Learning what one protein surface asks of a nanobody, one substitution at a time

Target, a DUF600 domain-containing protein from Alteromonadales: MTTNSQIPQQLGQYLYQQINGDWSKAMLVIDCQHDEVITCQAFYEKEADETQHPIAVSDHIIDLFKTLFDSAIQNQPENWQRAIFNLTRQGNFSIAFDKENNDENQ
Starting binder, a nanobody of 118 residues: EVQLVESGGGLVQAGGSLRLSCAASGSTFGFYNRRWYRQAPGKQRELVASINILDITDYVDSVKGRFTISRDNAENTLYLQMNSLKPEDTAVYYCWDRDQFFGNKEYWGQGTQVTVSS

The two are predicted to dock like this:
């Protein structure tokens, strides 16, 4: 049984619901240190404008993303300090995890 | 460790209905870009239906209005409701999933046979 099997969809649906008009991609970024959330921010880009526009991030969304982040650490124990959830308007998504060292292949 | 298991296939008369299921296991976060494919004898495997993380669905023209893809993310299970079945729907049906968290790896089930008699 997978832990938190509904979280990625909830994050994606939240971002999609918060954006009006034409947009191309959205992202949600969480930064953590020592099991504590430092920042959690979200942005979108309009299709004709590369300027980032903020999306409000509720406490519920922060808790969900932190739970996903913690589960990733349990699955692949690394010094993860950041997770980035990317979403396109067409429903393509990805999650990337960043750590302190220079190992980009992870 | 990831396993996809299809079920629900069988023999049915034309005009009948079947519901296929694909149970997925071994994924830490589940699957959200999910598809059904089918392969009839002597034919190439074809995409039948897809659903993405935003619940946007798409179907091959020959099944539109008759088939419905859906899912239960809590159970990590994909469904295909097949109504108004035709002999042309006879095929082995496969589920397909992509793990978009670690490695972007694709997985296929073993398939389940659907046979529609006239």
């Amino acid at each position: 049984m997978t832990t938190n099997s509904q979280i990625p969809q909830q994050l994606g649906q939240y971002l999609y619901q918060q954006i009006n008009g034409d947009w191309s991609k959205a992202m949600l970024v969480i930064d953590c240190q020592h099991d504590e959330v430092i920042t959690c921010q979200a942005f979108y880009e309009k299709e004709a404008d590369e300027t980032q526009h903020p999306i409000a991030v509720s406490d519920h969304i922060i808790d969900l993303f932190k739970t996903l982040f913690d589960s990733a650490i349990q699955n692949q124990p690394e010094n993860w300090q950041r997770a980035i959830f990317n979403l396109t308007r067409q429903g393509n998504f990805s999650i990337a995890f960043d750590k302190e060292n220079n190992d980009e292949n992870q | 460790e990831v396993q996809l298991v299809e079920s629900g296939g069988g023999l049915v008369q034309a005009g009948g209905s079947l519901r296929l299921s694909c149970a997925a296991s071994g994924s830490t976060f589940g699957f959200y870009n999910r598809r059904w494919y089918r392969q009839a004898p002597g034919k190439q495997r074809e995409l039948v239906a897809s659903i993405n993380i935003l619940d946007i669905t798409d179907y091959v023209d020959s099944v539109k209005g008759r088939f419905t893809i859906s899912r239960d993310n809590a159970e990590n299970t994909l469904y295909l409701q097949m109504n108004s079945l035709k002999p042309e729907d006879t095929a082995v049906y496969y589920c397909w999933d992509r793990d978009q968290f670690f490695g972007n790896k694709e997985y296929w089930g073993q398939g389940t046979q659907v046979t529609v008699s006239s």

Residues are numbered sequentially along each chain as shown. The structures and the changes in binding described here all come from computer prediction; none has been measured in a lab.

The site on the target combines helices and strands. Helix residues P8, Q9, Y16, L68, S71 and A72 lie beside strand residues G91, F93 and I95, giving a largely greasy surface with polar groups and exposed backbone around it. In the starting model, all three binding loops of the nanobody take part. In CDR1, F29 rests on L68, S71 and A72, while Y32 packs on P8, Q9 and F93 and hydrogen-bonds to the backbone of S5. In CDR2, N52 hydrogen-bonds to the backbone of Q90, and I53 and L54 cover greasy ground. In CDR3, Q100, F101 and F102 reach F93 and its surroundings.

Each variant below is compared with the best design so far, which at first is the starting binder.

Q: Claim: the I56F variant is a better binder than the best design so far. Agree or disagree?
A: Agree, it is predicted to bind better. Position 56 is in CDR2, where the binder's I56 only grazes the target's R89 and Q90. F56 packs against Y16 and Q90 instead. A likely reason is that the larger aromatic side chain covers more of the target. F56 is carried forward.

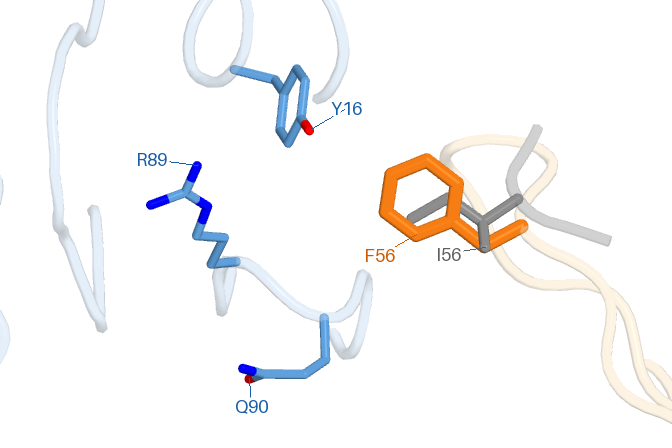
I56F, with the old side chain in gray, the new one in orange, and target residues Y16, R89 and Q90 in blue. Each close-up shows one of several predicted models, with close polar atoms joined by dashes; the text counts only contacts that most of the models share.

Q: Suppose N33L were present. Would this binder become a poorer binder of the target?
A: Yes, a much poorer one, by prediction. N33, in CDR1, packs on the target's F93, whereas L33 makes no lasting contact. Nearby, T28 loses its hydrogen bond to N75 and F29 loses A72, though Y32 gains contact with S5. Perhaps a greasy side chain is a poor replacement for a polar one here. N33 stays.

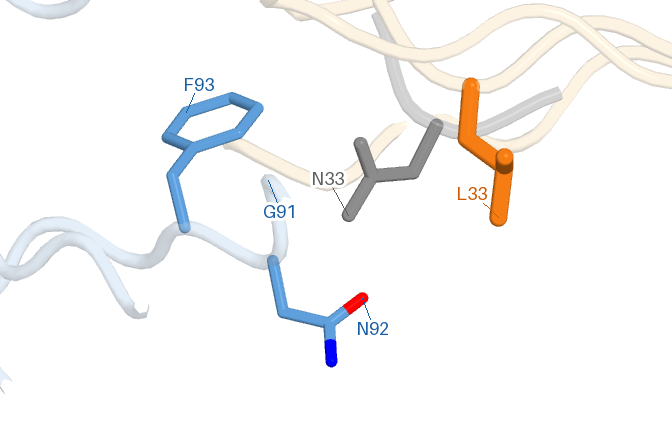
N33L, drawn with target residues G91, N92 and F93.

Q: I wonder if you could help me understand the effect of L54I on how well the binder recognises the target.
A: Recognition suffers badly in the prediction. L54 sits in CDR2 and packs on the target's Y16, L87 and G91. I54 keeps Y16 and G91 but loses L87. The two side chains are equally greasy and equal in size, so the difference probably lies in their shape. L54 is kept.

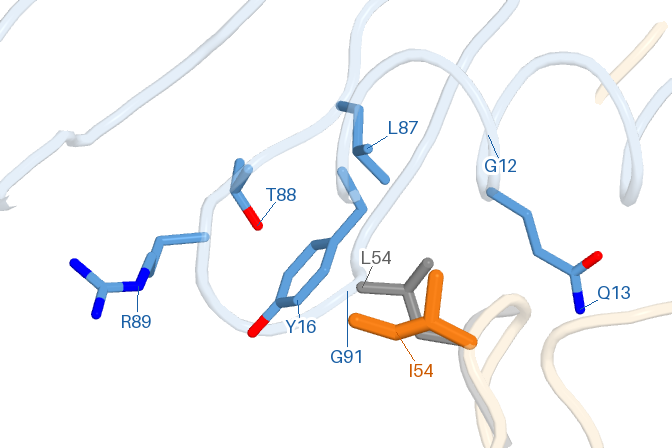
L54I, drawn with target residues G12, Q13, Y16, L87, T88, R89 and G91.

Q: Will the target be bound less tightly after Q100E?
A: No, more tightly, according to the model. Q100, in CDR3, packs on the target's F93, hydrogen-bonds to that residue's backbone, and shares a backbone-to-backbone hydrogen bond with I95. E100 retains only the packing on F93. The substitution adds a negative charge, but the listed contacts shrink, so they don't explain the gain. E100 joins F56 in the best design so far.

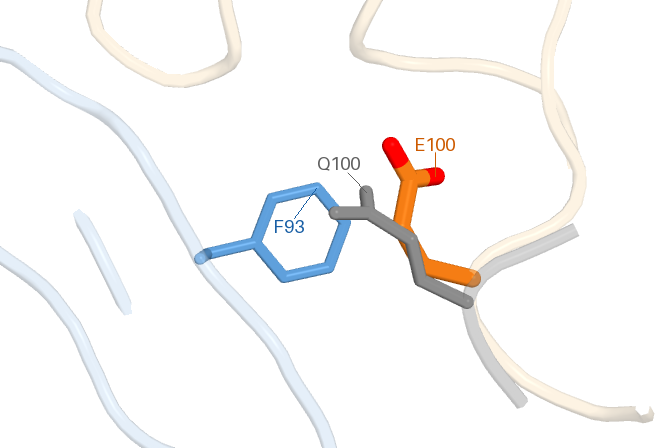
Q100E, drawn with target residue F93.

Q: How's binding affected by N52V?
A: Negatively, and the predicted loss is large. N52 is a CDR2 residue whose side chain hydrogen-bonds to the backbone of the target's Q90 while packing on G91. With V52 the model finds no placement it trusts, so new contacts can't be read. A plausible reason is that valine's side chain can't form hydrogen bonds. N52 remains.

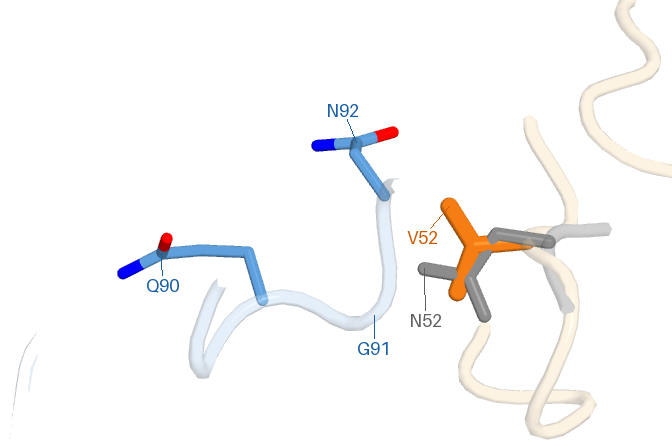
N52V, drawn with target residues Q90, G91 and N92.

Q: Claim: the F102D variant is a better binder than the best design so far. Agree or disagree?
A: Agree, it is expected to bind better. F102, in CDR3, packs on the target's A72 and Q76. D102 has no lasting contact with the target, and T28 also loses its hydrogen bond to N75. A large greasy side chain has given way to a small charged one, yet nothing in the contacts accounts for the improvement. D102 is carried forward with F56 and E100.

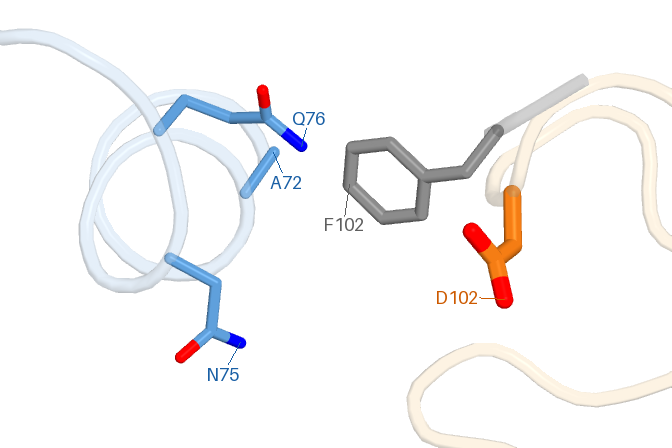
F102D, drawn with target residues A72, N75 and Q76.

Q: Suppose F101Y were present. Would this binder become a poorer binder of the target?
A: Yes, a poorer one, the model suggests. F101, in CDR3, packs on four greasy target residues: P8, L68, F93 and I95. Y101 merely brushes I95. T28 regains contact and a hydrogen bond with N75, while F29 loses S71. The added hydroxyl is probably unwelcome in such greasy surroundings. F101 holds its place.

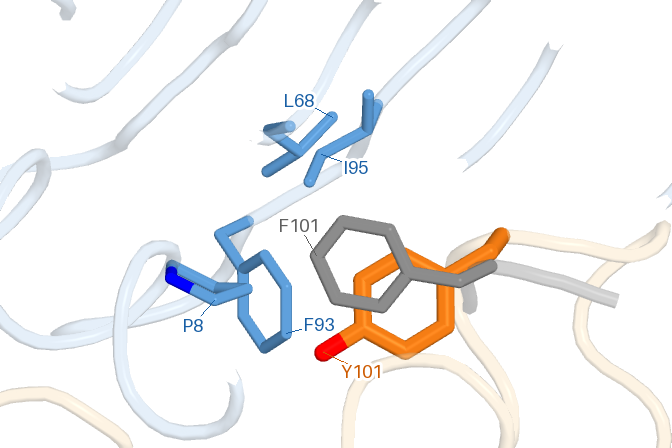
F101Y, drawn with target residues P8, L68, F93 and I95.

Q: I wonder if you could help me understand the effect of I53Y on how well the binder recognises the target.
A: Recognition is predicted to suffer severely. I53 lies in CDR2, packing on the target's P8, Q9, F85 and F93, while its own backbone hydrogen-bonds to Q9. The model can't place the Y53 variant with confidence, which leaves no new contacts to compare. Tyrosine's greater bulk may be too much for this spot. I53 is retained.

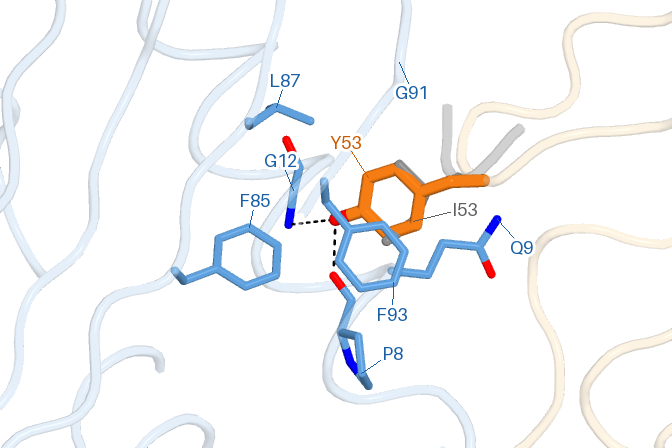
I53Y, drawn with target residues P8, Q9, G12, F85, L87, G91 and F93.

Q: Will the target be bound less tightly after E100K?
A: Yes, far less tightly, by prediction. At this CDR3 position E100 packs on the target's F93. For K100 there is no reliable pose, so its contacts are unknown. The substitution swaps a negative charge for a positive one, and that reversal is the likeliest reason for the loss. E100 stays in the best design so far.

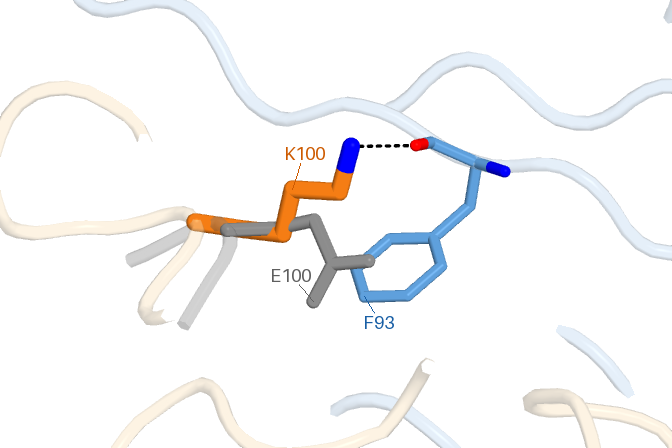
E100K, drawn with target residue F93.

Q: How's binding affected by F29S?
A: Negatively, with a large predicted drop. F29, in CDR1, packs on the target's N4, L68, S71 and A72. S29 does little more than touch S5. Elsewhere L54 picks up G12, but Y32 loses Q9. Serine is probably too small and too polar to replace the phenylalanine's broad greasy contact. F29 is kept.

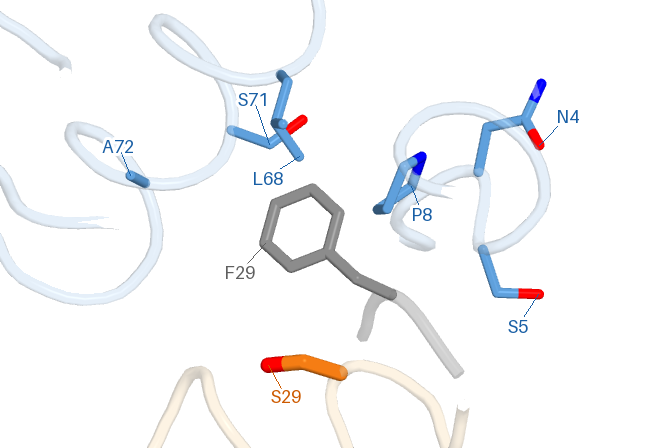
F29S, drawn with target residues N4, S5, P8, L68, S71 and A72.

Q: Claim: the E100I variant is a better binder than the best design so far. Agree or disagree?
A: Disagree; it is predicted to bind far worse. E100 packs on the target's F93, and I100 packs on both F93 and S94. Y32 also gains a hydrogen bond to the backbone of Q6, and N33 gains packing on F93. The contact list grows, so it can't explain the loss; the missing negative charge may matter. E100 remains.

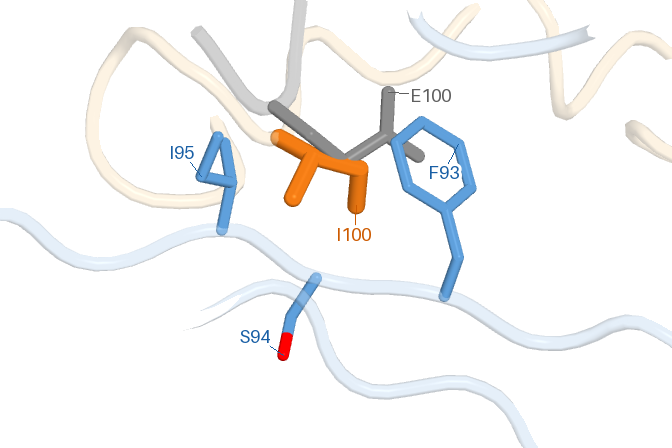
E100I, drawn with target residues F93, S94 and I95.

Q: Suppose N33S were present. Would this binder become a poorer binder of the target?
A: No, about as good as before, in the model's estimate. In the best design so far, N33 of CDR1 has no lasting contact with the target. S33 only skims F93, and L54 gains G12. Exchanging one small polar side chain for another seems to change little here. With no gain to keep, N33 stays.

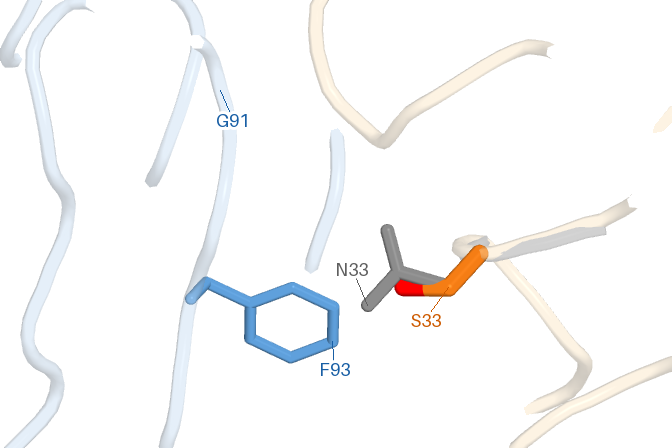
N33S, drawn with target residues G91 and F93.

Q: I wonder if you could help me understand the effect of N33Y on how well the binder recognises the target.
A: Recognition suffers greatly, according to the prediction. N33 starts with no steady contact, whereas Y33 packs on the target's F93 and hydrogen-bonds to its backbone. These apparent gains don't rescue the variant, and the contacts don't show why. Tyrosine's much larger size is a possible cause. N33 is retained.

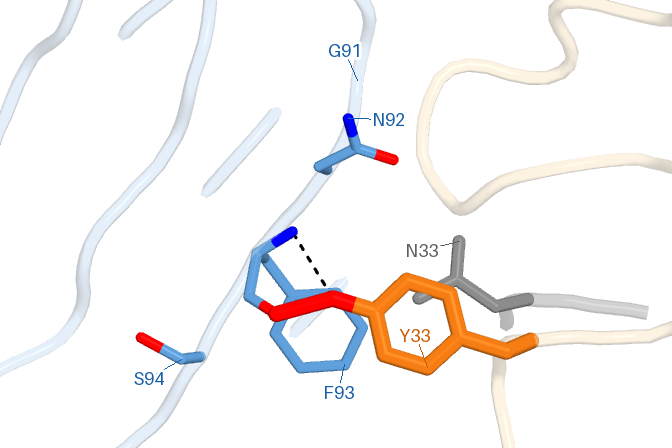
N33Y, drawn with target residues G91, N92, F93 and S94.

Q: Will the target be bound less tightly after L54F?
A: Yes, less tightly, as modelled. In CDR2, L54 packs on the target's Y16, L87 and G91; F54 keeps all three and adds G12 and R89. N33 gains a hydrogen bond to the backbone of G91, and R98 gains one to N92. In exchange, N52 loses its packing on G91, I53 loses P8, and F56 loses Q90. The bulkier ring may be disturbing its CDR2 neighbours. L54 holds.

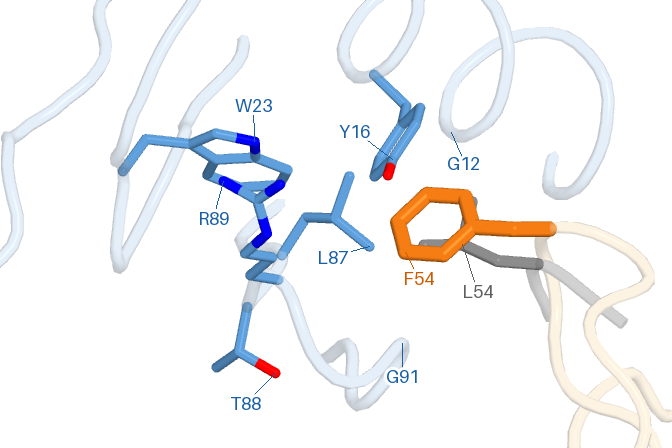
L54F, drawn with target residues G12, Y16, W23, L87, T88, R89 and G91.

Q: How's binding affected by F101P?
A: Negatively, and by a wide margin in the prediction. F101 of CDR3 packs on the target's P8, L68, F93 and I95, but P101 packs on F97 alone. F29 gains F97 and loses S71, while Y32 gains S5 and a hydrogen bond to the backbone of Q6. Proline is smaller and has no aromatic ring, so it probably can't cover the same greasy patch. F101 stays.

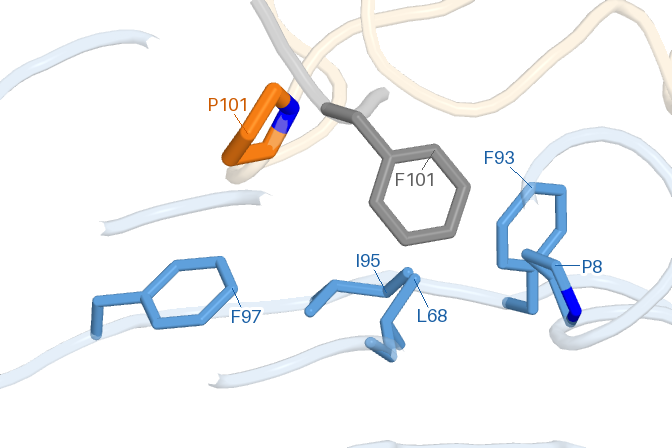
F101P, drawn with target residues P8, L68, F93, I95 and F97.

Q: Claim: the N52R variant is a better binder than the best design so far. Agree or disagree?
A: Disagree; it is expected to bind far worse. N52 in CDR2 hydrogen-bonds to the backbone of the target's Q90 and packs on G91. The model offers no dependable pose for R52. Arginine can form hydrogen bonds, so its larger size or its positive charge is the more likely problem. N52 is kept.

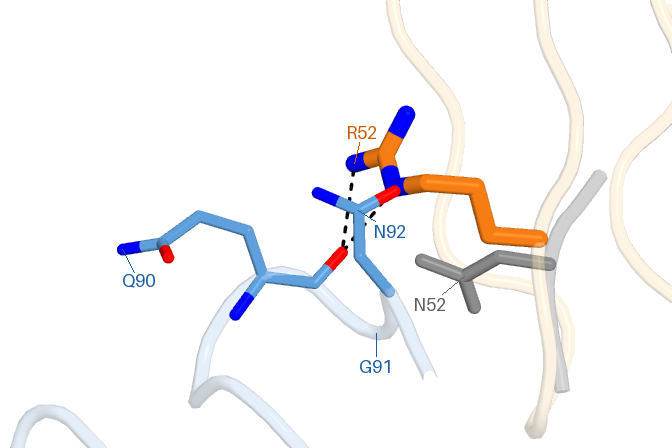
N52R, drawn with target residues Q90, G91 and N92.

The overall best design is therefore the starting binder with I56F + Q100E + F102D, and it is predicted to bind far better than the start.

Final binder: EVQLVESGGGLVQAGGSLRLSCAASGSTFGFYNRRWYRQAPGKQRELVASINILDFTDYVDSVKGRFTISRDNAENTLYLQMNSLKPEDTAVYYCWDRDEFDGNKEYWGQGTQVTVSS

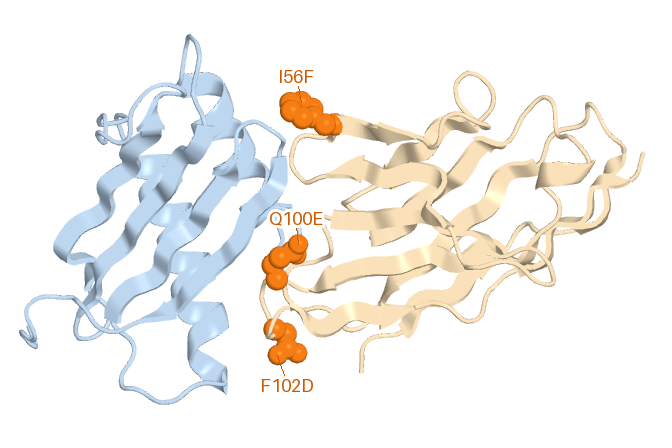
The whole final complex, with the target in pale blue, the binder in pale orange, and the side chains that differ from the start as orange spheres.

What does this target want from a binder? The predictions favor a greasy core with precise polar contacts around it. F101 covers P8, L68, F93 and I95, and F29 covers N4, L68, S71 and A72. Both positions favor phenylalanine: tyrosine and proline do worse at 101, as does serine at 29. In CDR2, position 53 favors isoleucine over tyrosine, and position 54 favors leucine over both isoleucine and phenylalanine, so shape matters there as well as greasiness. At 56, an aromatic side chain that reaches Y16 and Q90 is preferred to isoleucine.

Among the polar positions, 52 favors asparagine, which bonds to the backbone of Q90; neither valine nor arginine replaces it. Position 33 accepts asparagine or serine, but not leucine or tyrosine, which suggests keeping it small and polar. Y32, D55 and N73 also hydrogen-bond to the target in the final model, but no substitution tests them.

At 100, glutamate is favored over glutamine, lysine and isoleucine, which hints at a use for negative charge, though the contacts don't show what that use is. At 102, aspartate is favored over phenylalanine, again without an explanation from the contacts. The predictions advise against polar groups in the greasy core, extra bulk at 33, 53 or 54, and positive charge at 52 or 100. They also caution against counting contacts: E100I, N33Y and L54F all gain some and are still predicted to bind worse.